A proline near the N terminus of our target sits in a loop just ahead of a strand, offering its small nonpolar ring to passing helices. The target is 2-amino-4-hydroxy-6-hydroxymethyldihydropteridine diphosphokinase, a folate biosynthesis enzyme, here from Actinomycetota. We follow a ranked series of variants of an 80-residue minibinder against it. Every structure is predicted and every binding outcome is computed from those structures, with nothing measured.

Target sequence: MTARPVRVYLGLGSNLGDRLGHLTEAVARLARTPGLAVTRTSRVYETAPVGPPQPDYLNAVVEVITALDPKSVLELARRIEDEMGRERGERWGPRVIDIDVLLHGSARIDEPGLTVPHPRMHERAFVLVPLLELEADPVLPGGRSLGDVRLEAIGRSDVRLFAPALPIPPGATGSNARPRAGNDRRVGRARDTEGDRS

Starting binder: MDFLDFLQNQYERAVAKGIPPGSAAELAELILDGSGGNIEDNLEPLIKALKEKLKKVKDPDEREFLKDTIKDLEEEKKKQ

Predicted starting complex, target first:
Amino acid sequence: MTARPVRVYLGLGSNLGDRLGHLTEAVARLARTPGLAVTRTSRVYETAPVGPPQPDYLNAVVEVITALDPKSVLELARRIEDEMGRERGERWGPRVIDIDVLLHGSARIDEPGLTVPHPRMHERAFVLVPLLELEADPVLPGGRSLGDVRLEAIGRSDVRLFAPALPIPPGATGSNARPRAGNDRRVGRARDTEGDRS
Amino acid sequence: MDFLDFLQNQYERAVAKGIPPGSAAELAELILDGSGGNIEDNLEPLIKALKEKLKKVKDPDEREFLKDTIKDLEEEKKKQ
């Protein structure tokens, strides 16, 4: 159930109701989960859905640090998805939030219902754009660099900035999301990583 | 001090001292919760949380590891 602590990237998506509110609530629920620290969030991006007509998606990526293994992180994600759907009052209604495990340290898992890294991340601009804001060069098992993907070739132009980075509430981190210089992953505060899946 | 590097080092040190991986992961979770992912701004709360954990742990190897971890963090706090 628990493992060596690693950095985990989660993709968030919502195309129903108060989309930005749903992403914000998902981050808050993750942030107050014991044994998991939300450390950064990407900006929020909007994309048109593929397939049947439906509302545009909002997507973002969340960086967390945890000792939970990939299966436990997936179970947490599913619990949050279920709880947010139930609290909205739609016991049997559509899911208002999607939470996907994109990367879990260097883990490679291919099991029914859980494939990590997500097998099509390199083909999805709405995943890579927010992910690359947080991690400039994610490397898949087997050595493939996602930082080298040509985003224009996979639909970067269909992914448009919608909102600033989602806030990280203070309750789970023991401090507000205003780190000291020594807490910044890089000297300074600029980030160039993006990405998500949905 | 990079938070993930610190957390991973504590986990690996615990395992190397023969602490079961499940207990080492539980310690990492305590550090996560006590520090909120920011060691430099949360050294005092983290040290307090580890001292409370030490009161409850009975295994001699885990107790020694916690004492060493607390000592290291108190020394780091003095450098601030």

That proline is the target's P5. The binder's first helix runs along it and its neighbors, while the second reaches the target's loop around G35 and its strand residues A37 and I65. Each round compares one binder mutation with the current lead, initially the starting design.

L32, in the binder's second helix, rests against the target's G35, A37 and I65. With L32V, would the binder hold on more firmly? No, it is predicted to hold about as firmly as before, so leucine stays. Valine keeps G35 and A37 and trades I65 for L36, while the binder's E29 loses its contact with G35. The gains and losses seem to cancel.

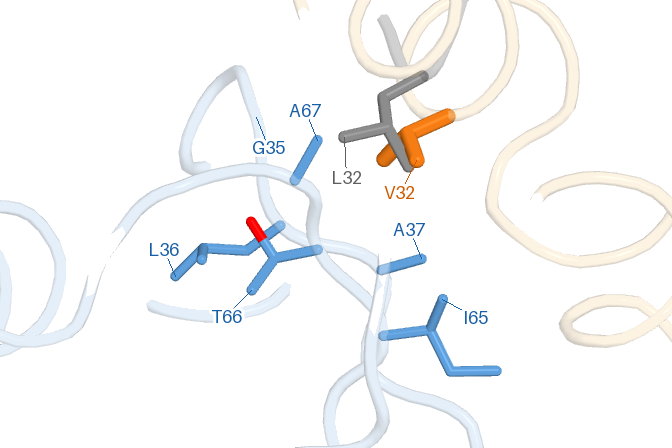
L32V, with the old side chain in gray, the new one in orange and target residues, including G35, L36, A37 and I65, in blue. Each close-up shows one of several predicted models, with close polar atoms joined by dashes; the text follows the consensus of the predictions, so the two can differ.

On the same helix, A28 lies against the target's P5. Would A28D be preferred over the current lead? No, the lead is predicted to bind better. The variant has no reliable modelled pose, plausibly because aspartate brings extra bulk and a water-loving charge up against a nonpolar ring.

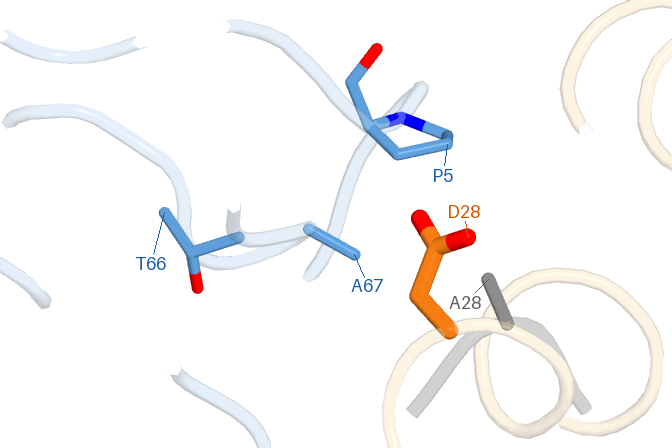
A28D beside the target's P5, T66 and A67.

N42, in the binder's third helix, only grazes the target's S175. How does N42H fare? About equally in the prediction, and it is set aside. The pose shifts, and histidine meets S175 and N176, hydrogen bonding to the latter's backbone. Extra contacts on a loop need not add up to an advantage.

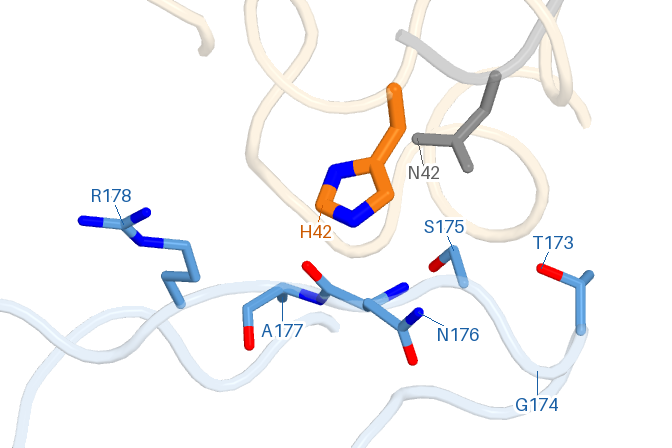
N42H beside the target's stretch from T173 to R178.

In the binder's first helix, L7 touches the target's P5. Does L7P lose or gain affinity? It loses predicted affinity, and the variant cannot be placed with confidence. Proline lacks the backbone NH that a helix needs for hydrogen bonding, so it probably distorts this helix as well as removing leucine's contact.

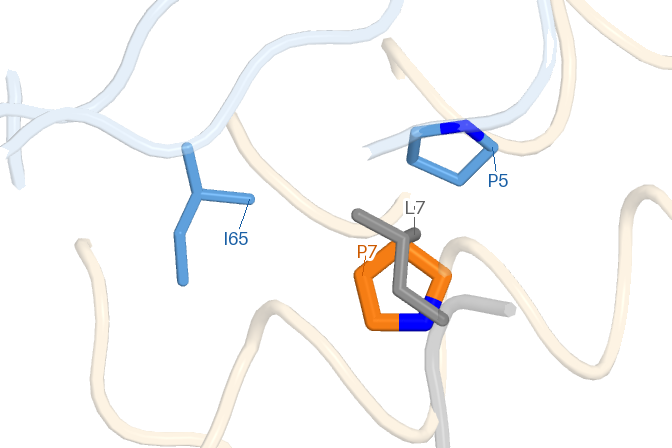
L7P with the target's P5 and I65.

E29, in the binder's second helix, leans on the target's G35. Would E29M bind more weakly or more strongly? More strongly, the prediction says, and it becomes the current lead. In a shifted pose, methionine reaches the target's T2 and A67 as well as G35, although the binder's L32 lets go of G35. A flexible, uncharged chain likely suits this largely nonpolar patch better than a carboxylate does.

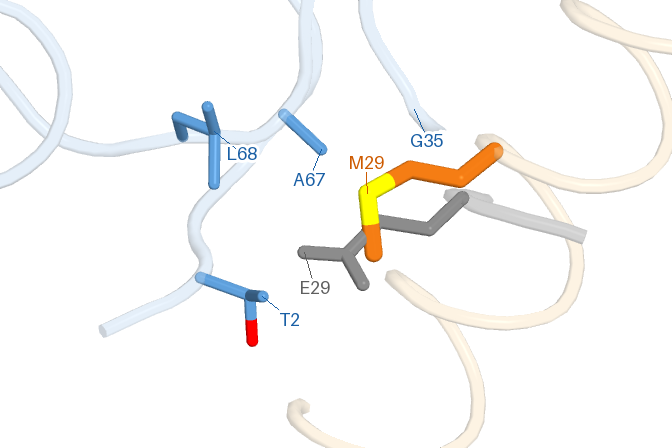
E29M among the target's T2, G35, A67 and L68.

The binder's D41, in the third helix, forms a salt bridge with the target's R191. Would D41L give a firmer hold? No, the computed hold is much the same, and aspartate stays. Leucine finds no lasting partner, the pose moves, and the binder's F3 leaves the target's I65. The bridge may be worth little, as is common for charge pairs exposed to water.

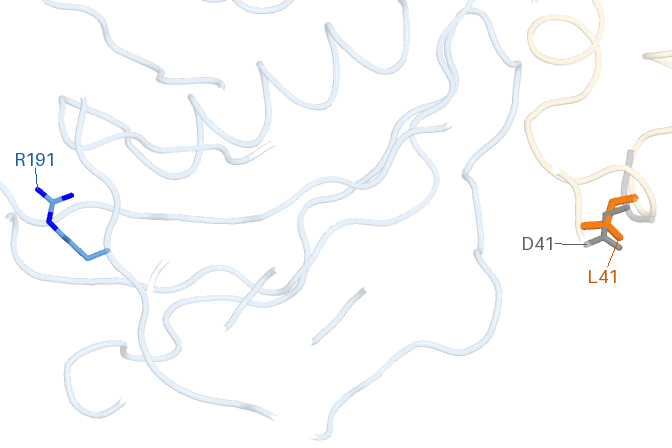
D41L with the target's R191.

S35, in the binder's second helix, brushes the target's S175. Would S35T be preferred for engaging the target? No, neither version is predicted to bind better, so serine remains. Threonine makes the same faint contact, and its added methyl group apparently finds nothing to do.

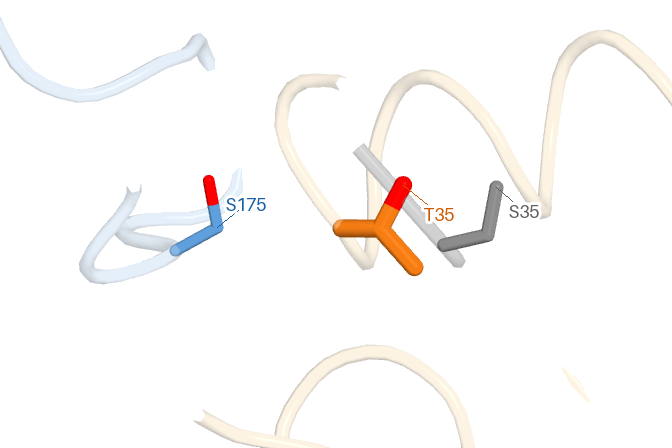
S35T near the target's S175.

L4, in the binder's first helix, nestles among the target's P5, V6, R7 and I65. How does L4E compare with the current lead? It fares far worse in the prediction, with no dependable pose. A nearby arginine might seem inviting for glutamate, but the likelier need here is nonpolar bulk that spans the two target strands, where burying a charge is costly.

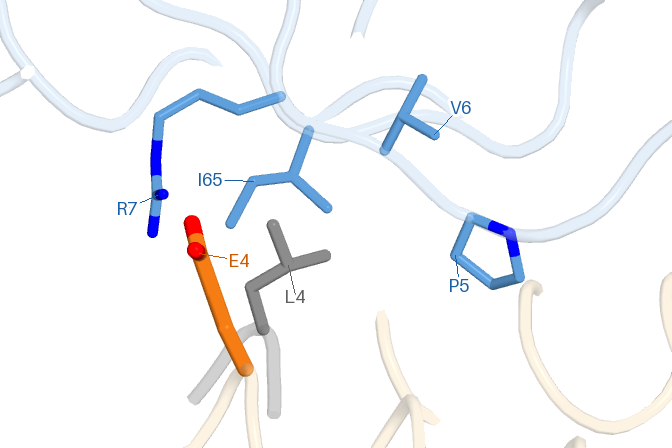
L4E among the target's P5, V6, R7 and I65.

Further along that helix, E12 makes a salt bridge with the target's R4. Does E12D lose or gain affinity? It gains predicted affinity and joins M29 in the current lead. Aspartate keeps the bridge, the binder's L32 regains the target's G35, and the binder's Q8 loses its hydrogen bond to R4. The shorter chain may let the helices settle more favorably, though the contacts do not clearly explain the gain.

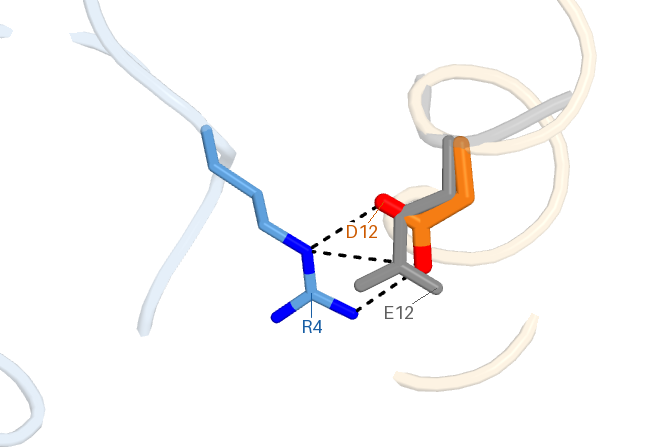
E12D with the target's R4.

G34, in the binder's second helix, has only a glancing contact with the target's S175. Would G34M bind more weakly or more strongly? Stronger binding is predicted, and the mutation is carried forward. The pose shifts and methionine skims the target's T173 and S175, while the binder's Q8 stops resting on P5. Such light contacts explain little. Replacing a flexible glycine may simply steady the helix.

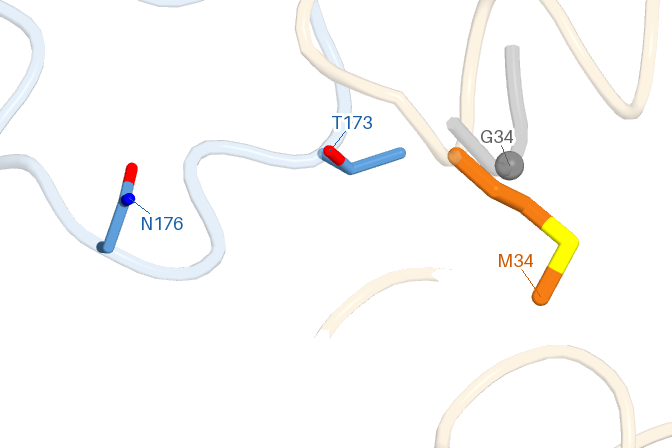
G34M near the target's T173 and N176.

In the current lead, the binder's L32 touches the target's A37 and I65. With L32I, would the binder grip more firmly? Yes, the modelled grip is firmer, and this variant takes over. Isoleucine keeps both partners and adds G35, L36 and T66. The binder's Q8 also returns to the target's P5, and M29 reaches the target's L68. Valine, tried on an earlier design, picked up L36 but lost I65. Isoleucine seems to combine valine's branching near the backbone with enough length to reach both.

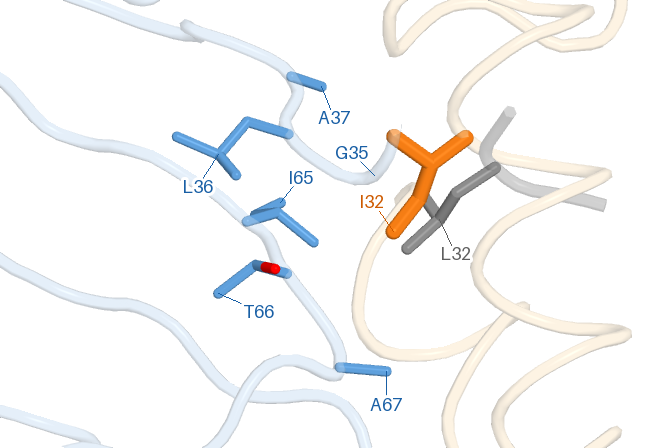
L32I among the target's G35, L36, A37, I65 and T66.

G22, also in the binder's second helix, just reaches the target's T2. Would G22A be preferred over the current lead? No, the prediction favors neither, and glycine stays. Alanine's contact with T2 is equally slight, so replacing a helical glycine does not always pay.

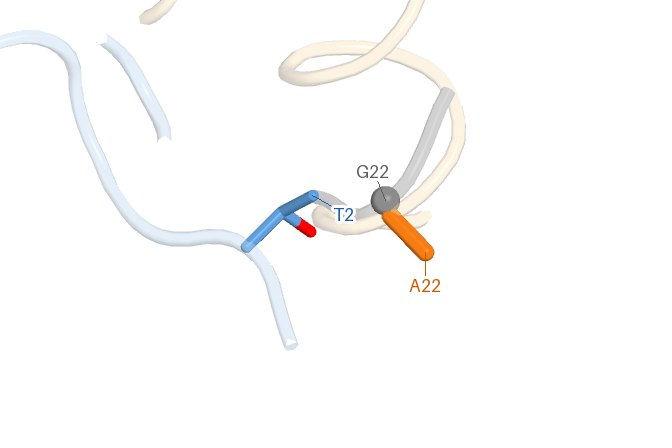
G22A near the target's T2.

F3, in the binder's first helix, sits against the target's I65. How does F3W fare? Its computed showing is about equal, so phenylalanine is retained. Tryptophan still meets I65, while the binder's I32 loses the target's T66. The larger ring appears to fit without finding a new partner.

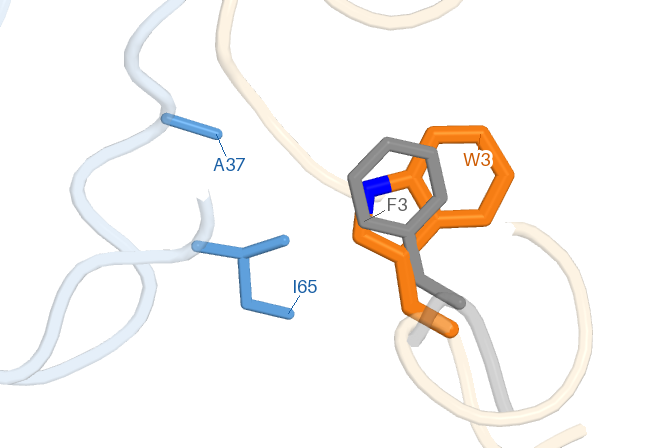
F3W with the target's A37 and I65.

Y11, on the same helix, covers the target's A3, R4 and P5. Does Y11N lose or gain affinity? It loses a great deal of predicted affinity, and no trustworthy pose emerges. A small polar amide probably cannot replace the broad aromatic face that tyrosine lays along this loop.

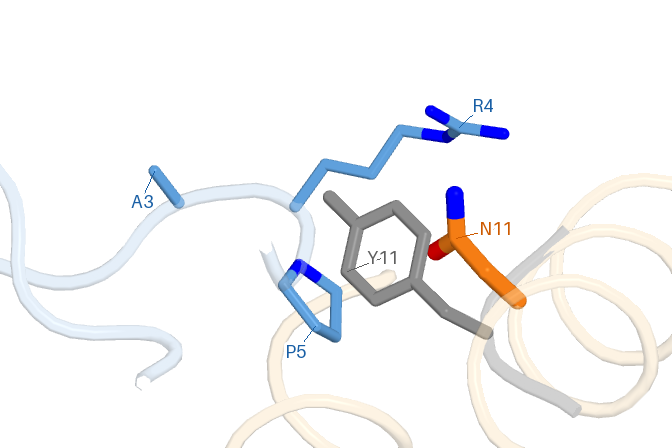
Y11N beside the target's A3, R4 and P5.

D2, in the loop that begins the binder, pairs its charge with the target's R7. Would D2E bind more weakly or more strongly? Probably neither, as the predictions are roughly equal, and aspartate stays. Glutamate bridges to the target's R180 instead, and the binder's Q8 no longer rests on P5. One arginine partner seems about as useful as the other.

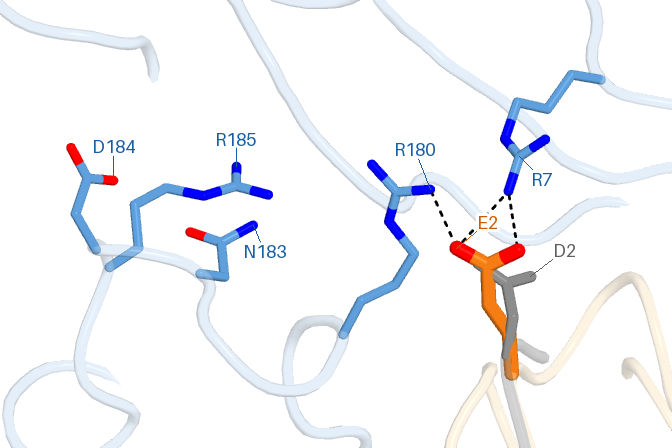
D2E with target residues including R7, R180 and R185.

The best design overall carries E29M, E12D, G34M and L32I. It ranks far above the start in predicted binding, and its interface is modelled with confidence.

Final binder: MDFLDFLQNQYDRAVAKGIPPGSAAELAMLIIDMSGGNIEDNLEPLIKALKEKLKKVKDPDEREFLKDTIKDLEEEKKKQ

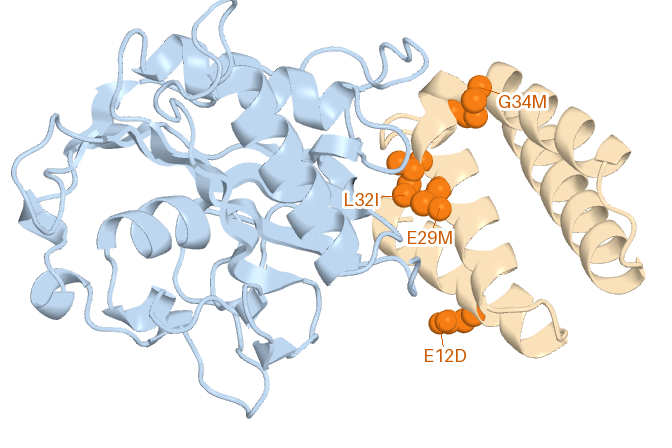
The whole final complex, with the target in pale blue, the binder in pale orange and the side chains changed by E12D, E29M, L32I and G34M as orange spheres.

What does this target want? The predictions favor an intact first helix that surrounds the target's P5 with nonpolar surface. A leucine at binder position 4 spans P5 to I65, and an aromatic ring at position 11 covers A3 to P5. Polar replacements at these two positions bring the largest predicted losses. The binder's L7 adds to the cover, Q8 hydrogen bonds to the backbone of P5, and a short acidic side chain at position 12 pairs with the target's R4.

On the second helix, the predictions favor nonpolar side chains of suitable shape: methionine at 29 against the target's G35, A67 and L68, and isoleucine at 32 linking the G35 loop to I65 and T66. The binder's D33 hydrogen bonds to the backbone of G35, and methionine is preferred to glycine at 34, where it ends up against the target's T173.

They argue against a negative charge at binder position 4 or 28, a proline at 7 and a small polar residue at 11. The mutations tried at positions 2, 3, 22, 35, 41 and 42 leave predicted binding about where it was.